# Fitting an antibody to an acidic patch on a MarR regulator

How does a protein grip a surface where carboxylates sit beside exposed hydrophobic side chains? Acidic groups are costly to pull out of water unless they find polar partners, while their greasy neighbours favor close, dry packing. This is the problem posed by a helix and adjoining loop of our target, a MarR family transcriptional regulator from Haloferax.

The target sequence is: MTPEQGGHTPLSPRAKQAFEHLQPIIDEYESGMPVTDARQQLQSADQDPDAVDELLNKGYLYEVEGRVYVT

The starting antibody Fv is: VH: QVQLVQSGAEVKKPGASVKVSCKASGYTFTDTTMNWVRQAPGQGLEWMGWINPKYDATNYAQKVQGRVTMTADTSTSTAYMDLRSLRSDDTAVYYCARRSIDERIRTLDVWGQGTTVTVSS VL: DIVMTQTPLSLSVTPGQPASISCKSSQSLVYRDGNNRLYWYLQKPGQPPQLLIYKASMRFSGVPDRFSGSGSGTDFTLKISRVEAEDVGIYYCMQRIRGPATFGQGTKVEIK

Co-folded model of the target and the binder:
């Protein structure tokens, strides 16, 4: 894996697009984002809200008490 | 010292567009987000959105979604806010404000001087 | 969106007397780290807002110790122990626990 990717499993095109959209938003508030808000952000951007599941499964995001964070 | 300097006052008619600039100095422009906050005459503060110049990523308030575009020029350390299809209730002072780069603070710590935009018939 | 409600909306204070401003949020602002994502700003006449208090109770650099913030969850207070002429302006609370960031309506503080 490249140094920036740190051994992460490659993302599908839709999940890569979703991560590029979500990462700056999640990072902005330090305190993470409710999972439901993350899905709504994608839907509002005309993206697939289910891409959040791939991001979680592949370790690009993690979830604590209903909130998602960038790994 | 960190400084944000905004473009001058604008007078517009309904239906026009306005583009406000915010030139940053005294910090690394790409280290944090630039926020836009407006204040209608005699009213409170309304957050409009932010841009992250590092990622060229934006997040807009729902009320202005579809009418606003925020951009950043990293070569000049300048953020822009373009508001289209202006209405009289867009009359306000428009502020840029950076998020502090101090991890312990992480709120809007430095504000521009404000740009008055007047929308009248 | 999280609604921020300030009371009172206006105060007229004799110089040297205390002032107290309440801010209530429609949702809890406390995060699991124990900190509240609640901030206080002062907008002096003709000026942009300036940060006073971050994370409910921490004074920003250069802010006099007569300003103090307190509260947790949904109820927050800004106190000025002895109001001075340079404290005149509009005080805003703001939350940044969840987007969009939202402000209270403002509390105008005047000297009588």
């Amino acid at each position: 894996m490249t140094p920036e990717q740190g051994g992460h499993t490659p993302l599908s095109p839709r999940a890569k697009q979703a991560f590029e959209h979500l990462q700056p938003i999640i990072d902005e508030y330090e305190s993470g984002m409710p999972v439901t808000d993350a899905r709504q952000q994608l839907q509002s951007a005309d993206q697939d809200p289910d891409a959040v599941d791939e991001l979680l499964n592949k370790g690009y995001l993690y979830e604590v008490e209903g909130r998602v964070y960038v790994t | 010292q960190v400084q944000l300097v905004q473009s001058g006052a604008e007078v517009k008619k309904p239906g026009a567009s306005v583009k406000v600039s915010c030139k940053a100095s005294g910090y690394t422009f790409t280290d944090t987000t630039m926020n836009w906050v407006r204040q209608a005459p005699g009213q409170g503060l309304e957050w409009m959105g932010w841009i992250n110049p590092k990622y060229d990523a934006t997040n807009y308030a729902q009320k202005v979604q579809g009418r606003v575009t925020m951009t950043a020029d990293t070569s000049t350390s300048t953020a822009y806010m373009d508001l289209r299809s202006l209405r009289s209730d867009d009359t306000a002072v428009y502020y840029c404000a950076r998020r502090s780069i101090d991890e312990r603070i992480r709120t809007l710590d430095v504000w521009g001087q404000g740009t008055t935009v007047t929308v009248s018939s | 969106d999280i609604v921020m409600t300030q009371t009172p909306l206006s105060l007229s204070v004799t110089p040297g007397q205390p002032a107290s401003i309440s801010c209530k949020s429609s949702q809890s602002l406390v995060y699991r780290d124990g900190n509240n994502r609640l901030y206080w700003y002062l907008q002096k006449p003709g000026q942009p807002p300036q940060l006073l208090i971050y994370k409910a109770s921490m004074r920003f650099s250069g802010v006099p110790d007569r300003f103090s913030g307190s509260g947790s969850g949904t109820d927050f207070t800004l106190k000025i122990s002895r109001v001075e002429a340079e404290d005149v302006g509009i005080y805003y609370c703001m939350q940044r626990i969840r987007g969009p960031a939202t402000f209270g309506q403002g509390t105008k503080v005047e000297i009588k």

Binder residues are marked HC (heavy chain) or LC (light chain), and unmarked residues belong to the target. Numbering runs sequentially along each chain shown. All structures and binding outcomes here are computed predictions, with nothing measured. Each trial alters the best design so far, called the baseline.

## The helix face and its acidic edge

HC Asn52, in CDR-H2, only grazes the target's Pro24. Should HC N52F bind worse than the starting design? No, it is predicted to bind better, and it becomes the baseline.

The new ring lies lightly against Pro24 and Glu28. The pose shifts, letting HC Tyr55 pack against His21 and Ile25 and form a backbone hydrogen bond to Gln41, while a few other contacts lapse. The benefit may come more from this reseating than from the ring's own contacts.

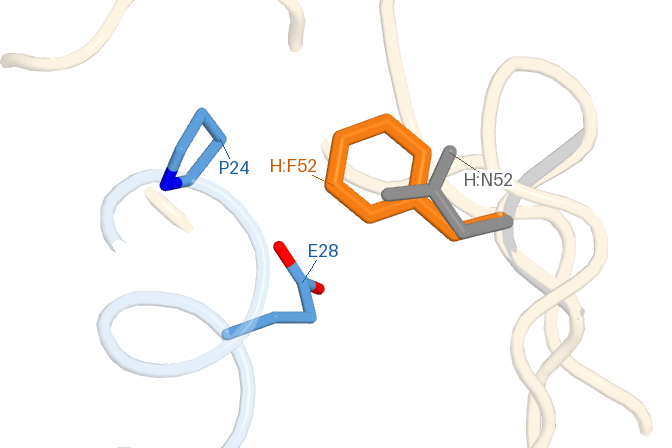
HC N52F beside target Pro24 and Glu28, with the old binder laid onto the new pose, the old side chain gray, the new one orange and target residues blue. Throughout, dashed lines are the polar contacts of just the one model drawn; the description keeps to bonds found in a majority of the models.

HC Arg99 forms a salt bridge with Glu28, LC Arg37 forms one with Glu30, and LC Arg98 rests against Ser31. Are HC R99Q, LC R37Y and LC R98F together likely to strengthen binding? No, they are predicted to weaken it greatly. No reliable pose emerges. Removing positive partners from both glutamates is a plausible cause, though no single change is isolated.

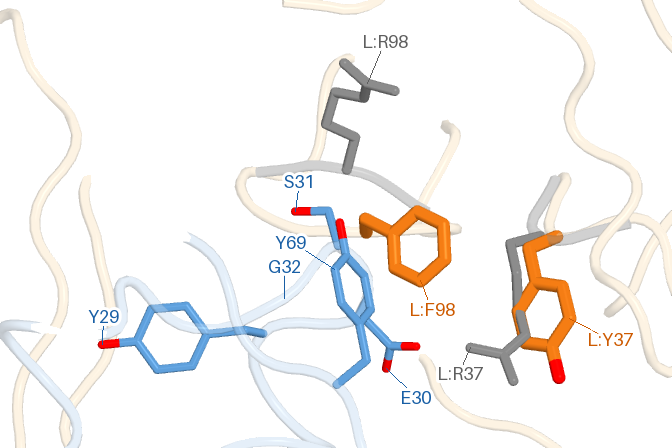
LC R98F and R37Y, overlaid on the baseline pose near target Tyr29, Glu30, Ser31 and Tyr69.

HC Ala57 packs against Ile25. HC Arg106 pairs with Glu28 and Glu30 and hydrogen-bonds to the Asp27 backbone, while LC Arg32 hydrogen-bonds to the Val70 backbone. What do HC A57L, HC R106K and LC R32D do to binding? Predicted binding falls sharply, and the binder cannot be placed with confidence. Added bulk, the loss of arginine's broad hydrogen-bonding group and a new acid facing an acidic target could each contribute.

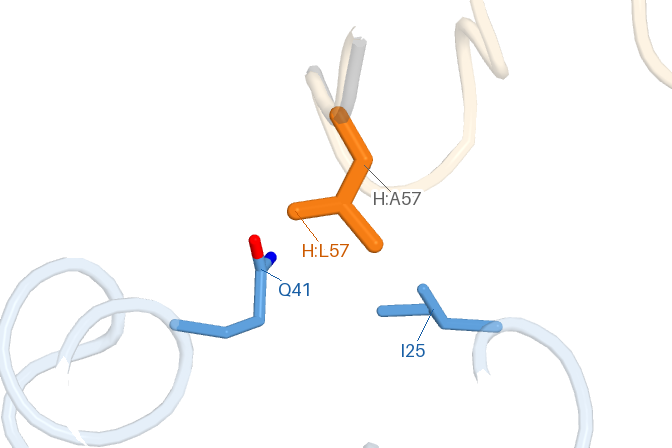
HC A57L, overlaid on the baseline pose near target Ile25 and Gln41.

## The flanks: CDR-L1 and CDR-H2

LC R32G alone removes the side chain that reaches the Val70 backbone. Should this variant bind worse than the baseline? No, its predicted binding is about the same, and the baseline stays. Glycine makes no lasting contact with the target, so that hydrogen bond appears dispensable.

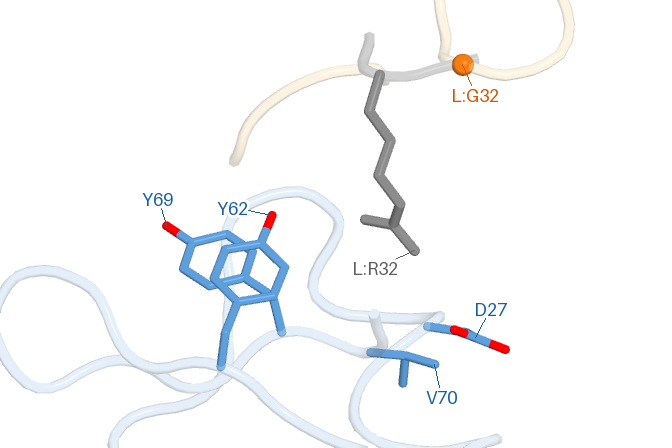
LC R32G with target Asp27, Tyr62, Tyr69 and Val70.

HC A57M lengthens the small side chain resting on Ile25. Is it likely to tighten binding? No, the prediction is much weaker binding.

Methionine reaches Ile25, Tyr29, Met33 and Gln41, but HC Tyr55 leaves Pro24 and HC Arg106 loses its salt bridge to Glu28. The larger residue probably nudges the binder out of its preferred fit. Extra contacts at one position can come at a cost across the interface.

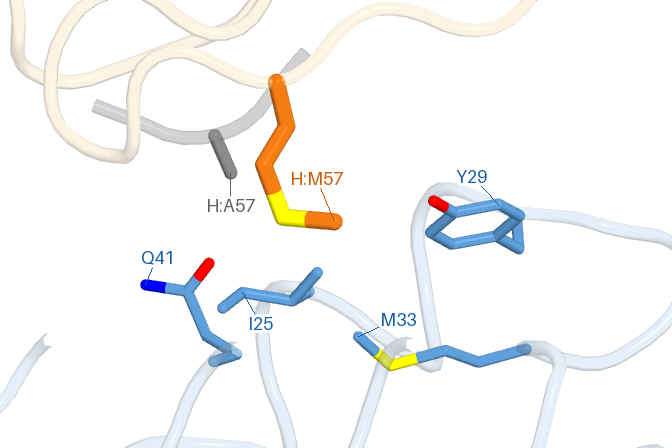
HC A57M among target Ile25, Tyr29, Met33 and Gln41.

HC A57Y, HC R106H and LC R32L replace, respectively, the alanine on Ile25, the arginine spanning Asp27, Glu28 and Glu30, and the arginine at Val70. What is the consequence? Computed binding is greatly reduced, with no dependable pose. Tyrosine may crowd the helix as methionine seems to, and histidine, shorter and mostly neutral, is probably a poor partner for the glutamates.

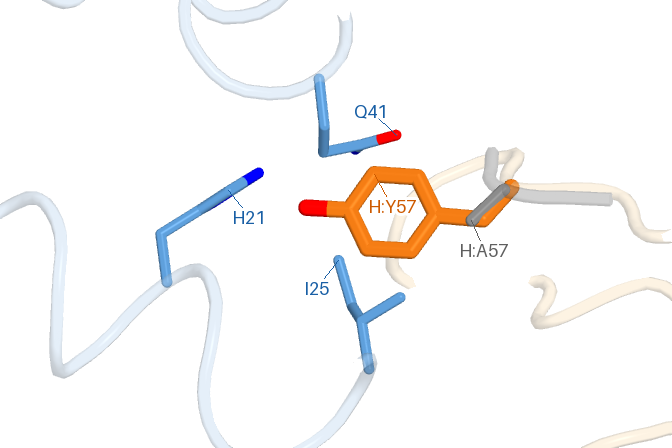
HC A57Y, overlaid on the baseline pose near target His21, Ile25 and Gln41.

HC Tyr55 covers His21, Pro24 and Ile25 and bonds to Gln41, while LC Arg32 meets Val70 and LC Arg37 pairs with Glu30. Should HC Y55H, LC R32N and LC R37H leave binding weaker than the baseline's? Yes, far weaker in the prediction, and the pose is uncertain. Since LC Arg32 seems expendable, the smaller ring on the helix and the removal of a Glu30 partner are the likelier causes.

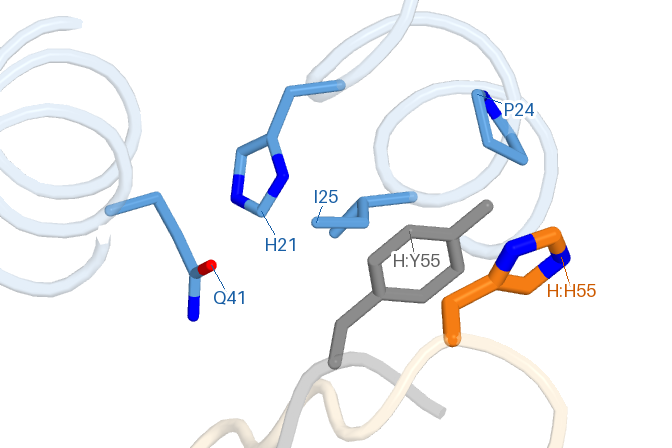
HC Y55H with target His21, Pro24, Ile25 and Gln41.

## Where the helix meets the loop

HC Trp50 lies against Glu28 and Tyr29, HC Arg106 engages Asp27 and both glutamates, and LC Tyr31 brushes Glu30. Are HC W50F, HC R106F and LC Y31F likely to improve binding? No, they are expected to weaken it.

HC Phe50 and LC Phe31 keep their predecessors' contacts. HC Phe106 merely leans on Glu28, without the salt bridges or the backbone hydrogen bond, which makes it the leading suspect.

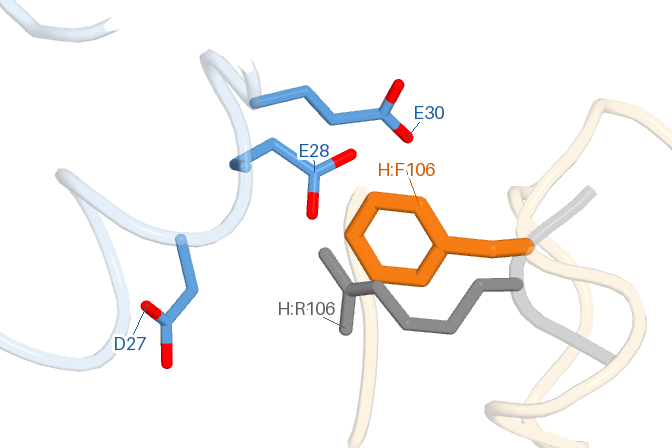
HC R106F with target Asp27, Glu28 and Glu30.

What follows when HC R106N replaces that same partner of Asp27, Glu28 and Glu30, and LC R32K replaces the partner of Val70? Modelled binding drops steeply. HC Asn106 only skims Glu30, and LC Lys32 finds no stable contact. Because even glycine is tolerated at LC position 32, the loss probably comes from asparagine, which lacks both arginine's reach and its charge.

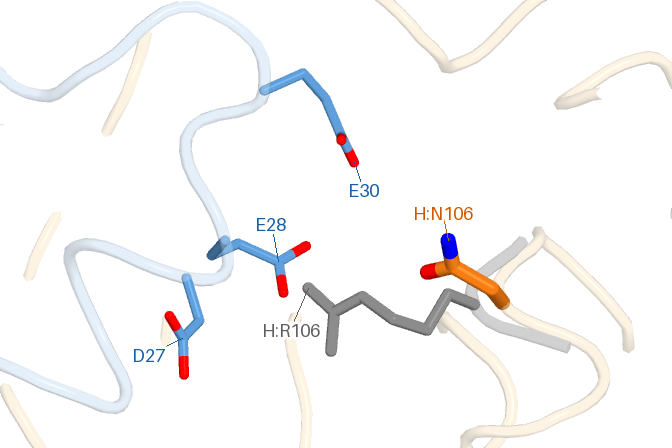
HC R106N with target Asp27, Glu28 and Glu30.

LC Tyr31 makes only glancing contact with Glu30, as LC Ile97 does with Glu30 and Ser31. Should LC Y31N with LC I97D bind worse than the baseline? No, the pair is predicted to bind better, and both changes carry forward. LC Asn31 has no persistent contact, and LC Asp97 stays at the fringe of Glu30 and Ser31. The contacts do not explain this gain.

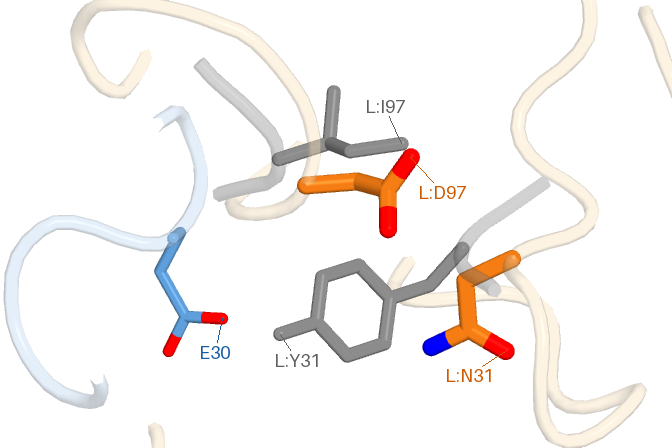
LC I97D and Y31N near target Glu30.

## CDR-L3 and its heavy-chain neighbours

HC Trp50 sits against Glu28 and Tyr29, LC Arg96 forms salt bridges with Glu28 and Glu30, and LC Asp97 grazes Glu30 and Ser31. Are HC W50R, LC R96K and LC D97H likely to strengthen binding? No, they are predicted to weaken it severely, leaving no trustworthy pose. A more positive binder does not automatically suit an acidic site. Lost aromatic packing or lysine's different geometry may outweigh the added attraction.

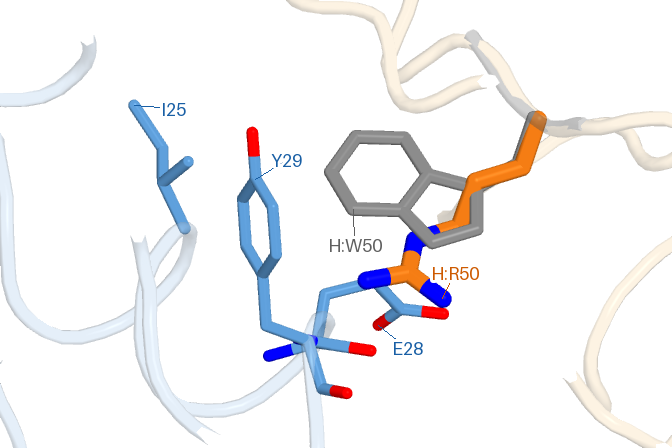
HC W50R, overlaid on the baseline pose near target Ile25, Glu28 and Tyr29.

HC Phe52 now packs against Pro24 and Glu28, and LC Gly99 hydrogen-bonds to Ser31 through its backbone. How do HC F52H and LC G99T affect binding? Predicted binding is enhanced, and this variant becomes the baseline.

LC Thr99 keeps the backbone bond, adds a side-chain hydrogen bond to Ser31 and touches Arg67. HC His52 retains only Glu28. Elsewhere, HC Trp50 gains a hydrogen bond to Glu30 and HC Asn59 one to Arg67, while HC Thr33 lets go of Glu28. Threonine's hydroxyl is a plausible source of the gain, but the two changes cannot be separated.

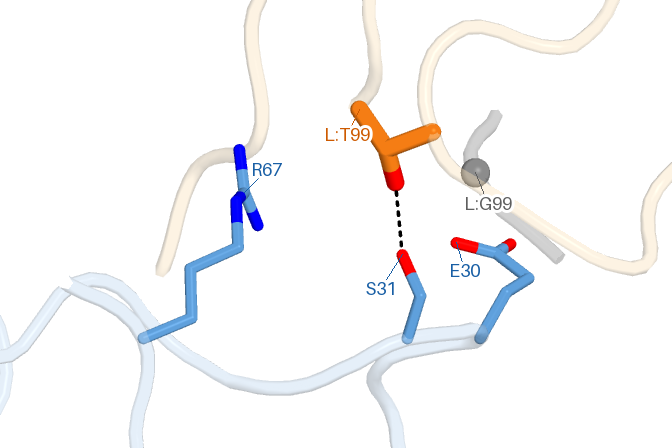
LC G99T with target Glu30, Ser31 and Arg67.

In this baseline, LC Arg96 pairs with Glu30, and LC Thr99 holds Ser31 and Arg67. Should LC R96K with LC T99G bind worse? Yes, it is predicted to bind far worse, with no settled pose. Glycine gives up threonine's side-chain contacts, yet earlier baselines dock with it. Both variants carrying LC R96K fare badly, hinting that lysine cannot stand in for this arginine.

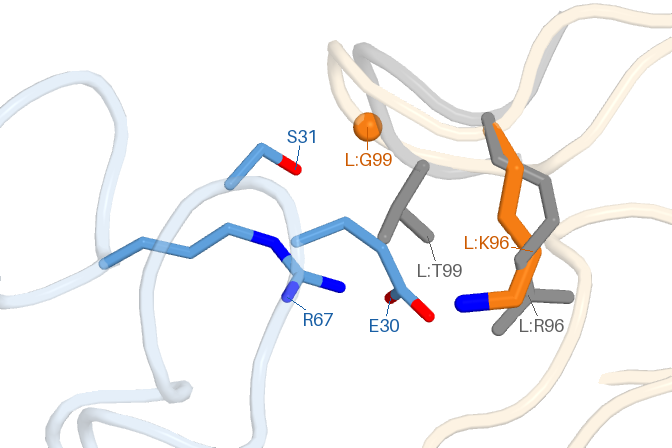
LC T99G and R96K, overlaid on the baseline pose near target Glu30, Ser31 and Arg67.

LC Asp33 has no regular target contact, LC Asp97 brushes Glu30 and Ser31, and LC Arg98 rests on Ser31. Are LC D33N, D97M and R98P likely to help? No, computed binding is much weaker, and the placement is unresolved. Proline restricts the backbone and might distort CDR-L3 beside Ser31, although the other changes could share the blame.

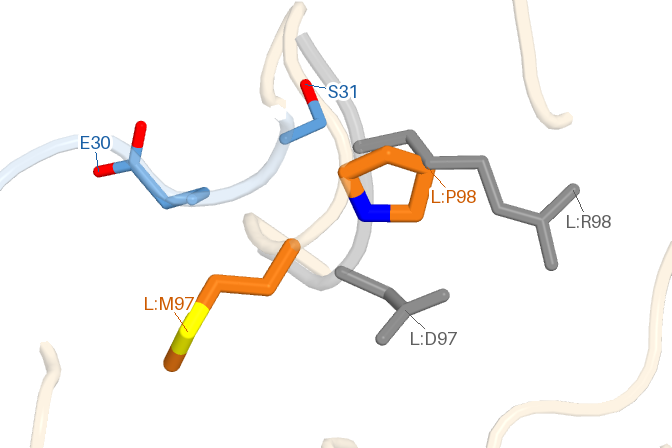
LC D97M and R98P, overlaid on the baseline pose near target Glu30 and Ser31.

HC Trp50 packs against Glu28 and Tyr29 and hydrogen-bonds to Glu30. HC Arg106 now only skirts Asp27 and Glu28, as LC Asp97 does Glu30 and Ser31. What comes of HC W50Y, HC R106Y and LC D97Y? Expected binding is sharply reduced, and no convincing pose appears. Tyrosine may not reproduce tryptophan's fit, and the other new rings may crowd the interface, one at the cost of a positive charge.

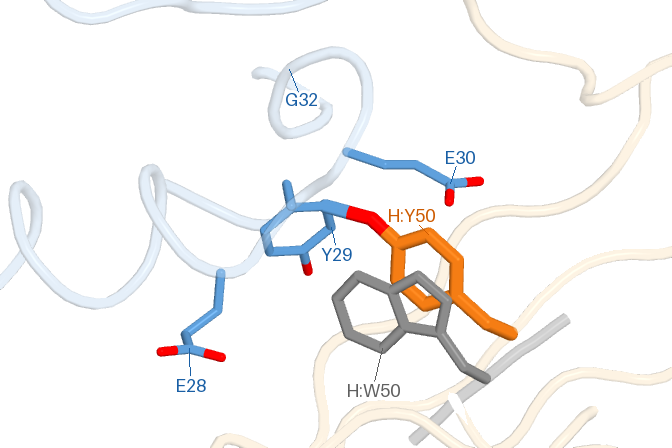
HC W50Y with target Glu28, Tyr29, Glu30 and Gly32.

HC His52 lies against Glu28, LC Met58 in CDR-L2 makes no sustained contact, and LC Asp97 remains at the edge of Glu30 and Ser31. Should HC H52F, LC M58N and LC D97I together bind worse than the baseline? No, they are predicted to bind better, and all three are kept.

The pose shifts. HC Phe52 settles on the nonpolar Pro24 and Ile25, and LC Ile97 bonds backbone to backbone with Ser31. HC Thr33 regains Glu28 and HC Tyr55 regains His21, though HC Trp50 loses its bond to Glu30. LC Asn58 stays out of steady contact. Better seating on both helix and loop may explain the gain. Two of these changes undo parts of earlier successful pairs, a reminder that a favorable combination does not vouch for each member.

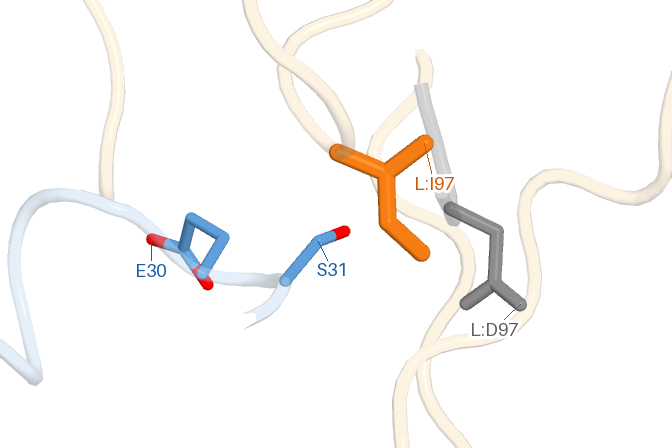
LC D97I with target Glu30 and Ser31.

## The whole interface

This last variant is the best overall, with predicted binding far better than the start's. It differs from the start by HC N52F and LC Y31N, M58N and G99T.

Its sequence is: VH: QVQLVQSGAEVKKPGASVKVSCKASGYTFTDTTMNWVRQAPGQGLEWMGWIFPKYDATNYAQKVQGRVTMTADTSTSTAYMDLRSLRSDDTAVYYCARRSIDERIRTLDVWGQGTTVTVSS VL: DIVMTQTPLSLSVTPGQPASISCKSSQSLVNRDGNNRLYWYLQKPGQPPQLLIYKASNRFSGVPDRFSGSGSGTDFTLKISRVEAEDVGIYYCMQRIRTPATFGQGTKVEIK

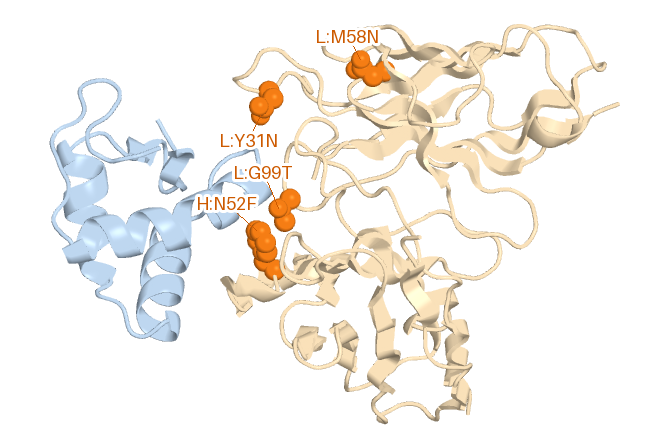
The final complex, with the target pale blue, the binder pale orange and side chains that differ from the start as orange spheres.

What does this target want from a binder? Along the helix, the predictions favor aromatic packing: HC Trp50 on Glu28 and Tyr29, HC Phe52 on Pro24 and Ile25, and HC Tyr55 across His21, Pro24 and Ile25. Beside them, HC position 57 does best as a small alanine.

At the acidic edge, they favor arginines. HC Arg99 pairs with Glu28, HC Arg106 and LC Arg37 with Glu30, and LC Arg96 with both, while HC Thr33 adds a hydrogen bond to Glu28. The target's Ser31 is met by the CDR-L3 backbone at LC Ile97. LC Arg32 touches the target but appears optional.

The predictions disfavor bulk at HC position 57 and, on the less direct evidence of combined changes, proline at LC position 98, replacing HC Trp50, and exchanging the glutamate-facing arginines, even for lysine.